A nanobody against ComA operon protein 2, swap by swap

The surface this nanobody covered was a patch of beta strands and neighboring loops, where greasy side chains lay beside polar and charged ones. It belonged to ComA operon protein 2 from Actinomycetota, possibly just one domain of it. None of these binders was made or assayed, so every structure and every effect on binding is a prediction.

Target: MEIDPKNFPRDGFLELLGVEVIDLTPERCEVRLEINDTHHQPYGIVHGGVYCTLAESAASVGAVMAIGGKPAVGMSNHTDFLRSMREGTITAVATPIHVGRSSQLWEVDMTDQEGRKVAQSKVRLFNLPDGVAD

Starting nanobody: EVQLVESGGGVVQPGGSLRLSCAASGSSVSINVMAWYRQAPGKQRELVALILPDGRIISADSVKGRFTISRVNAKDTVYLQMNSLRPEDTALYYCYMNKVVGEKEYEYWGQGTLVTVSS

Co-folded model of the target and the binder:
């Protein structure tokens, strides 16, 4: 059986939320989430934290791929909430703005199942030097 | 102009301790990635420890449990507390700052402070 180099271990939070990686290259990471009740805030729309998590996940995975599989850690996540959702599918696409020697800046565009923009993020990461672990 | 000035290096016996200081000017230690690197003779420069703007600390495996990076934001100073020193810790220790402005990143290095661990 061939091991797909694009398969990444999921942590418990991404698995709990149901986040799927759809496409992954050094210049693009696409993740998707089917909305269910666990994603709702108390008034029944998708919790803002879900968008932040999608952005962080897509950008982090993309950032690691952009530097050849070496680790990078998140430094900041700035997310604008543009359109509320109650149900459907959120697609998050991360693309790089800057991939530097020591740091990266990624833009994440999030859309609903009809292609309408629902959130947008910028995620900054620091590339860890060799010899350390996360 | 960012300037980083290290101090606190010296000669110490194995098992001893030293505290290095890095005084930063021209930018704040609180908003930048700050780190200590070291370079032993004939070897490549390697990370010792770093501290992120949010306070997370990441250290090299070789120094975990022995070395601690910290910072005092009001003084714009970063420290490296080195305990249980070993001869292999002998190196020139450099303070490092990574500053990001928009889409650009800038790296700054101090001149280095020498730590010698010998009997």
């Amino acid at each position: 059986m061939e091991i797909d180099p694009k398969n990444f271990p999921r942590d418990g939070f991404l698995e709990l939320l149901g986040v799927e990686v759809i496409d992954l290259t050094p210049e693009r990471c696409e993740v998707r989430l089917e909305i269910n009740d666990t994603h709702h805030q108390p008034y029944g729309i998708v919790h803002g934290g879900v968008y932040c998590t999608l952005a962080e996940s897509a950008a982090s995975v993309g950032a690691v791929m952009a530097i050849g599989g070496k680790p990078a850690v998140g430094m900041s996540n700035h997310t604008d909430f543009l359109r509320s959702m109650r149900e459907g599918t959120i697609t998050a696409v991360a693309t790089p703005i800057h991939v530097g020697r020591s740091s990266q800046l990624w833009e994440v565009d999030m859309t609903d199942q009809e292609g309408r923009k629902v959130a947008q993020s910028k995620v900054r990461l620091f590339n860890l030097p060799d010899g350390v672990a996360d | 102009e960012v300037q980083l000035v290290e101090s606190g290096g010296g000669v110490v016996q194995p098992g001893g301790s030293l505290r290095l200081s890095c005084a930063a000017s021209g930018s704040s230690v609180s908003i930048n990635v700050m780190a200590w690197y070291r370079q032993a003779p004939g070897k490549q420069r390697e990370l010792v420890a770093l501290i992120l703007p949010d306070g997370r600390i990441i250290s090299a495996d070789s120094v975990k449990g022995r070395f601690t990076i910290s910072r005092v934001n009001a003084k714009d100073t970063v420290y490296l507390q080195m305990n249980s020193l070993r001869p292999e810790d002998t190196a020139l220790y450099y303070c490092y700052m990574n500053k990001v402005v928009g889409e650009k990143e800038y790296e700054y290095w101090g001149q280095g402070t020498l730590v010698t661990v010998s009997s």

Residues are numbered sequentially along each chain, with no antibody numbering scheme. Swaps were always in the nanobody, and each round was compared with the baseline, the best design up to that point.

The first round combined V33→G, P53→D, Y96→S and G102→F, and gave a poorer predicted binder. Before the swaps, V33 in CDR1 rested on target F126 and P53 in CDR2 grazed target M75, while in CDR3, Y96 hydrogen-bonded to target S102 and the G102 backbone to target R124. The variant could not be placed reliably, so the cause was unclear. The starting design stayed.

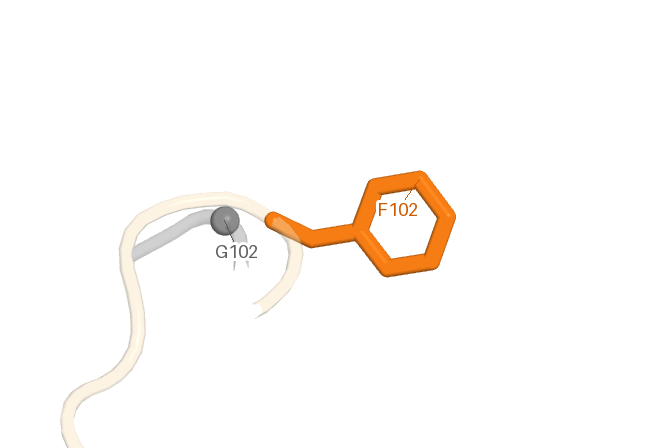
G102→F, with no target residue near enough to draw; close-ups show old side chains in gray, new ones in orange and target residues in blue. Each close-up shows one of several predicted models, with close polar atoms joined by dashes; the description keeps to bonds found in a majority of the models.

Round two, I31→T with V100→A, was predicted to be advantageous. Position 31 in CDR1 made no lasting contact either way, and the smaller alanine in CDR3 still lay against target R124. Elsewhere, binder V33 and P53 settled onto target M75. Trimming a side chain may have let the loops sit closer, though neither swap was tried alone. This became the baseline.

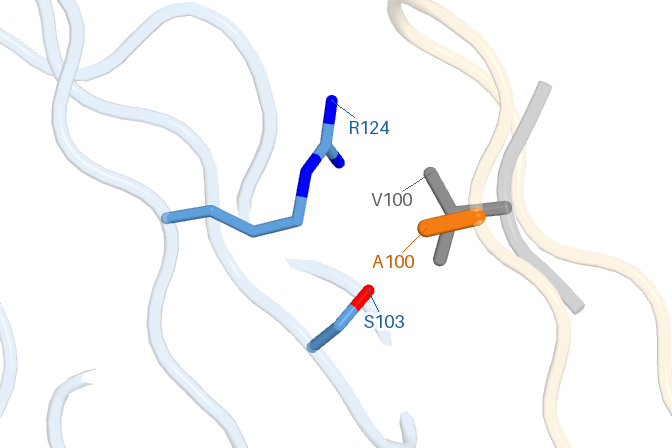
V100→A beside target S103 and R124.

Next came L52→T, R56→V, E103→D and E107→R, which left the nanobody far less likely to bind, by the model. In CDR2, L52 had touched target F126 and R56 had hydrogen-bonded to the backbone of target G74. In CDR3, E103 had leaned on target I97, and E107 had formed a salt bridge with target R101 and a hydrogen bond with S102. Putting arginine opposite arginine plausibly hurt, but no dependable pose emerged to support that.

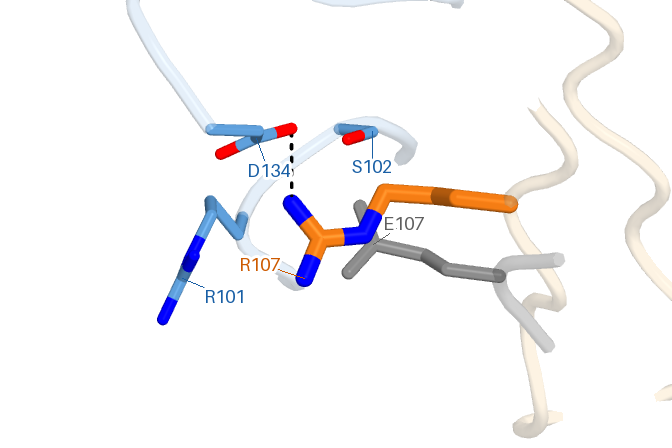
E107→R with target R101, S102 and D134.

In round four, S28→T, V33→L, N98→L and K104→E were predicted to be tolerated, with no real gain. L33 covered target M75 and F126 as valine had, and L98 in CDR3 met F126 as asparagine had. Positions 28 and 104 had no steady partner before or after. Some peripheral packing was traded, and the baseline was kept.

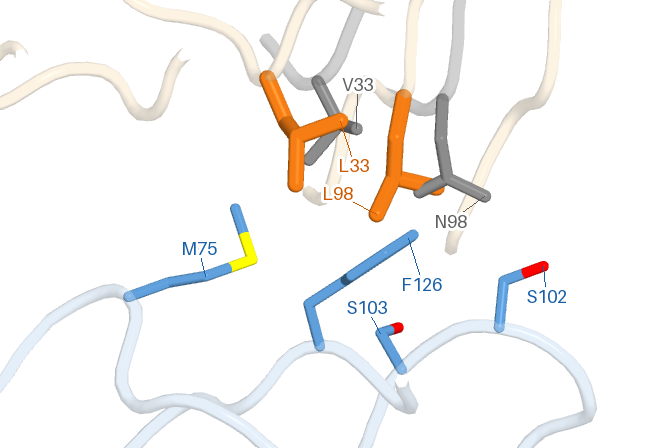
N98→L and V33→L near target M75, S102, S103 and F126.

Round five paired V33→N with N98→M and produced a poorer predicted binder. Both original residues had touched target F126, and V33 also M75. A polar amide may have suited that greasy spot badly, but the complex was too uncertain to separate its effect from the methionine's.

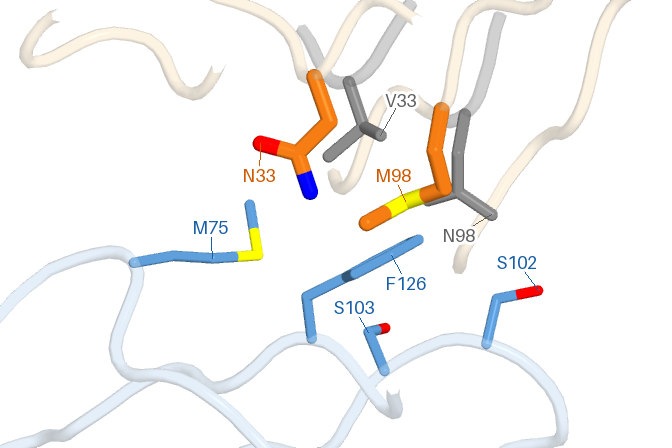
N98→M and V33→N near target M75, S102, S103 and F126.

With V33→P, N98→W, V101→E and E105→Q, round six made binding more likely, by the model. Proline kept the contacts with target M75 and F126. Where N98 had met only F126, the broad tryptophan ring also reached M75, S103 and R124, and hydrogen-bonded to S102. Q105 in CDR3 still bonded to target S102 and S103 but lost glutamate's hold on the backbone of R101 through S103, while position 101 of the binder stayed uninvolved. The wider reach of W98 was a plausible source of the gain, though it was not isolated. All four swaps were carried forward.

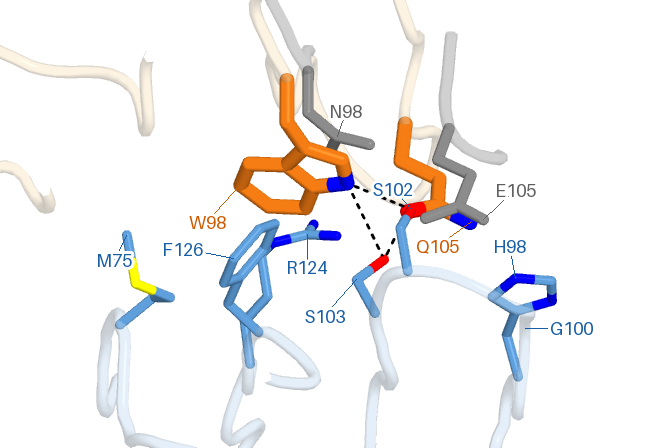
E105→Q and N98→W among target M75, H98, G100, S102, S103, R124 and F126.

Round seven brought I58→W, Y96→I and Q105→E, and the result was a far better predicted binder. The restored glutamate recovered the hydrogen bonds to the backbone of target R101, S102 and S103, bonded to H98 and S103, and lay against G100. A carboxylate can accept bonds from several backbone NH groups at once, which probably suited this loop. W58 in CDR2 rested on target V132 alone, where isoleucine had also touched G131 and A133, and I96 gave up tyrosine's faint contacts.

The pose shifted too, bringing binder L50 onto target V132 and W98 onto P129, so the gain could not be assigned to one swap. This design became the baseline.

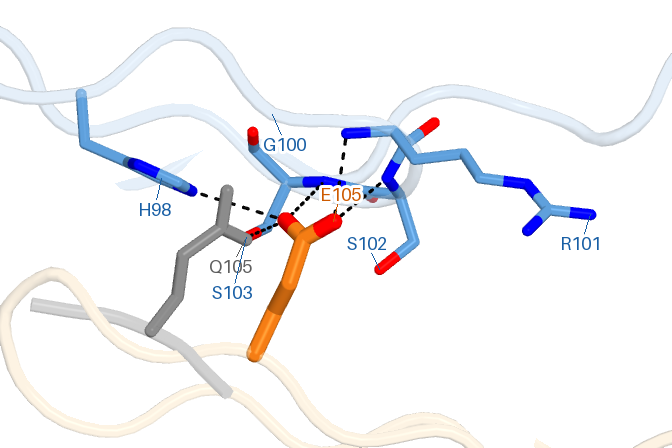
Q105→E beside target H98, G100, R101, S102 and S103.

W58→K and W98→I, in round eight, were predicted to be severely damaging. Lysine spread beyond target V132 to L128 and A133 and made a salt bridge with D134. Isoleucine kept only F126, losing tryptophan's contacts with target S102 and P129, and binder L50 left V132. The new salt bridge, near the chain's probably mobile end, evidently did not make up for the losses.

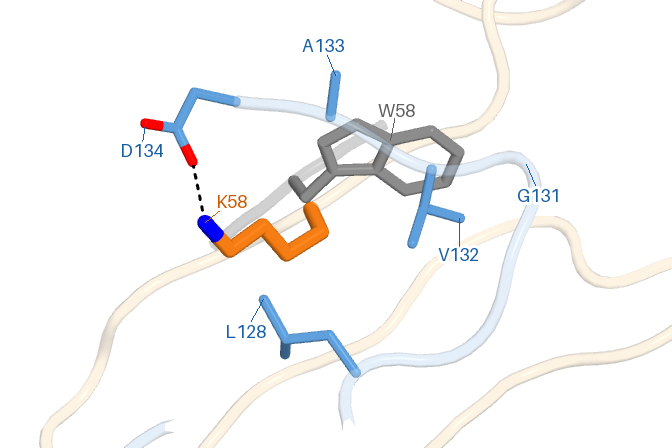
W58→K with target L128, G131, V132, A133 and D134.

Round nine tried W98→L, E103→L and E105→D, for a much poorer predicted binder. L98 touched only target F126. L103 retained the backbone bond to target H98 but lost I97, and the shorter D105 kept glutamate's hydrogen bonds while losing touch with G100. With the polar network largely intact, reduced packing seemed the likelier explanation.

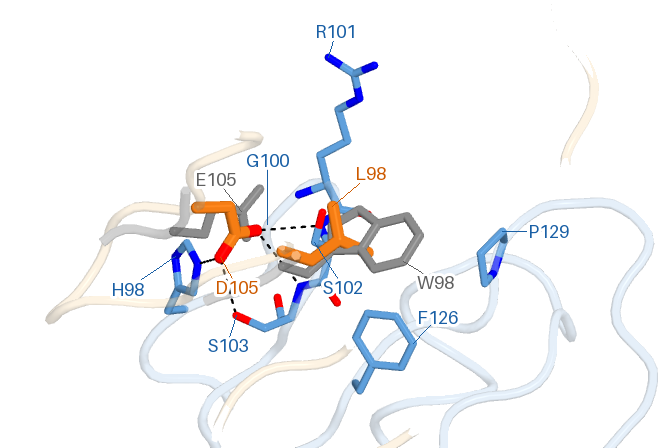
E105→D and W98→L with target H98, G100, R101, S102, S103, F126 and P129.

The swaps in round ten were W58→Y, W98→L, E103→D and E105→D, and the model rated binding far less likely. In a shifted pose, tyrosine touched target L128 and D134 as well as V132, and D105 still gripped the loop backbone. But D103 lost target I97, L98 lost S102 and P129, and binder L50 slipped off V132. Keeping an aromatic at 58 and both acids was not enough.

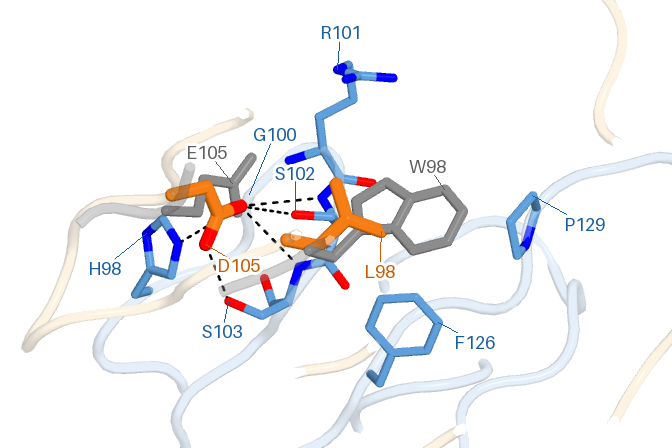
E105→D and W98→L near target H98, G100, R101, S102, S103, F126 and P129.

Round eleven, I57→T plus W98→S, was predicted to be very damaging. I57 in CDR2 had only brushed the target's first three residues, and threonine made no steady contact. Serine kept target F126 but lost S102 and P129, and binder L50 moved from V132 to F126. Because I57 had done so little at the interface, this was the strongest hint that W98 mattered, although position 57 could have helped shape its loop.

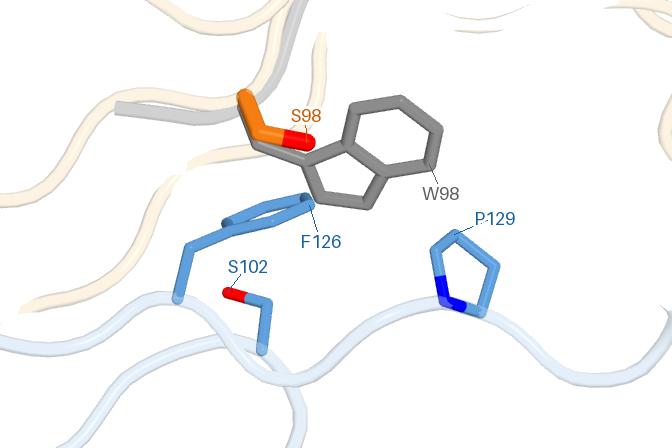
W98→S with target S102, F126 and P129.

L52→F, W98→L and A100→V followed in round twelve, yielding a far poorer predicted binder. L52 had sat against target I3 and F126, and A100 against R124. Enlarging both while shrinking W98 may have spoiled the fit, but there was no trustworthy pose to inspect.

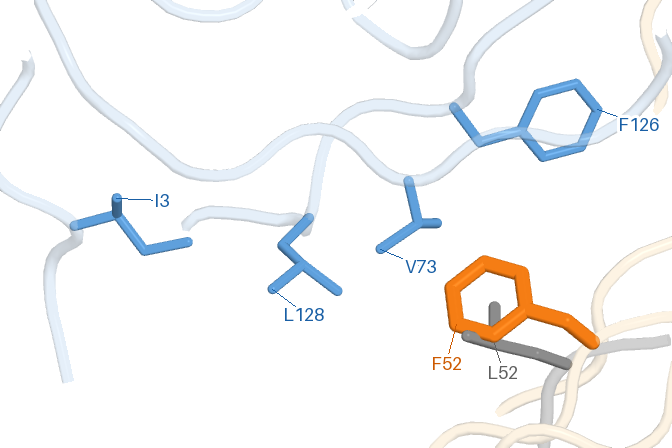
L52→F among target I3, V73, F126 and L128.

In round thirteen, P33→L and W58→I made the nanobody much less likely to bind, by the model. L33 still covered target M75 and F126, and I58 touched V73 and L128 in addition to V132. Yet the pose moved, and the binder's L50, L52 and W98 lost target V132, F126 and P129 respectively. Both incoming residues had been acceptable in earlier designs, suggesting that the baseline's pose depended on proline, tryptophan or both.

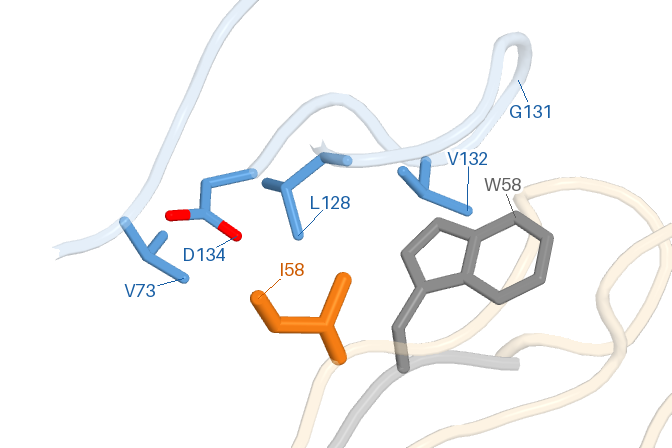
W58→I with target V73, L128, G131, V132 and D134.

Round fourteen introduced P33→A, L50→G and L52→M, a combination predicted to be heavily damaging. The original residues had together covered target M75, F126, V132 and I3. Shrinking two of them probably removed useful hydrophobic surface, though the model found no convincing placement for the variant.

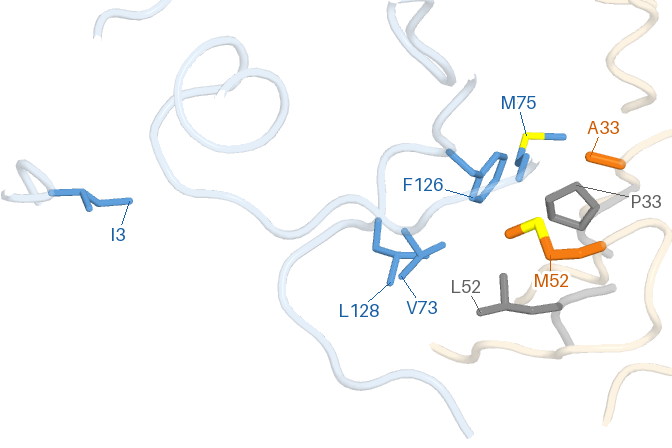
L52→M and P33→A near target I3, V73, M75, F126 and L128.

Round fifteen combined W58→I, W98→L and K104→E, and gave a much poorer predicted binder. I58 touched target G131 in place of V132, L98 kept only F126, and binder L50 again left V132. Position 104 still had no steady partner, which pointed toward the loss of the tryptophans.

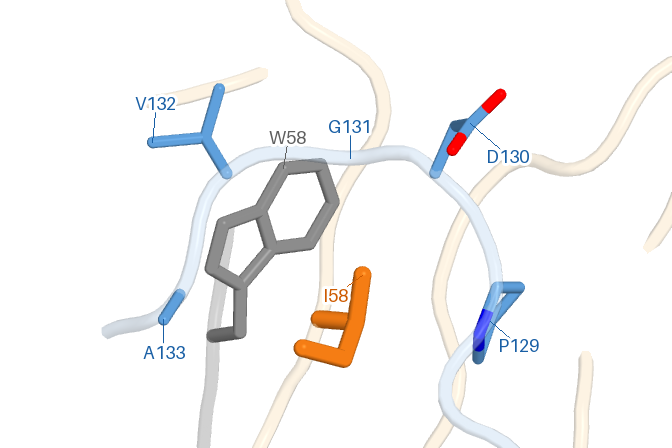
W58→I beside target P129, D130, G131, V132 and A133.

The best design overall was the one from round seven, a far better predicted binder than the start, with a confidently modelled interface. It carried I31→T, V33→P, I58→W, Y96→I, N98→W, V100→A and V101→E, with E105 back as it began.

Final nanobody: EVQLVESGGGVVQPGGSLRLSCAASGSSVSTNPMAWYRQAPGKQRELVALILPDGRIWSADSVKGRFTISRVNAKDTVYLQMNSLRPEDTALYYCIMWKAEGEKEYEYWGQGTLVTVSS

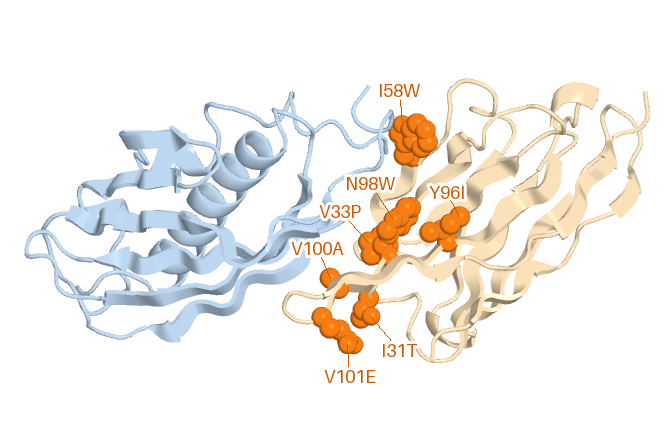
The final complex, with the target in pale blue, the binder in pale orange and side chains that differ from the start as orange spheres.

For this target, the predictions favored nonpolar cover over M75 and F126, supplied by binder P33, L52 and P53, and a large aromatic at binder position 98 spanning target S102, F126 and P129. They also favored W58 and L50 against target V132, with L47 on P129. At the target loop from R101 to S103, they favored an acid at binder position 105, with glutamate the best supported. Binder E103 against target I97 and H98, and a small A100 with the G102 backbone at target R124, completed the CDR3 contacts. At the edge, binder R56 lay on the target's N-terminus and K64 paired with target E2.

The predictions argued against shrinking either tryptophan, stripping nonpolar side chains from around target F126, or placing a positive charge opposite target R101. Added contacts with the target's tail did not rescue designs that lost central packing. Since swaps always came in groups, these preferences are inferences from combinations, and all await experiment.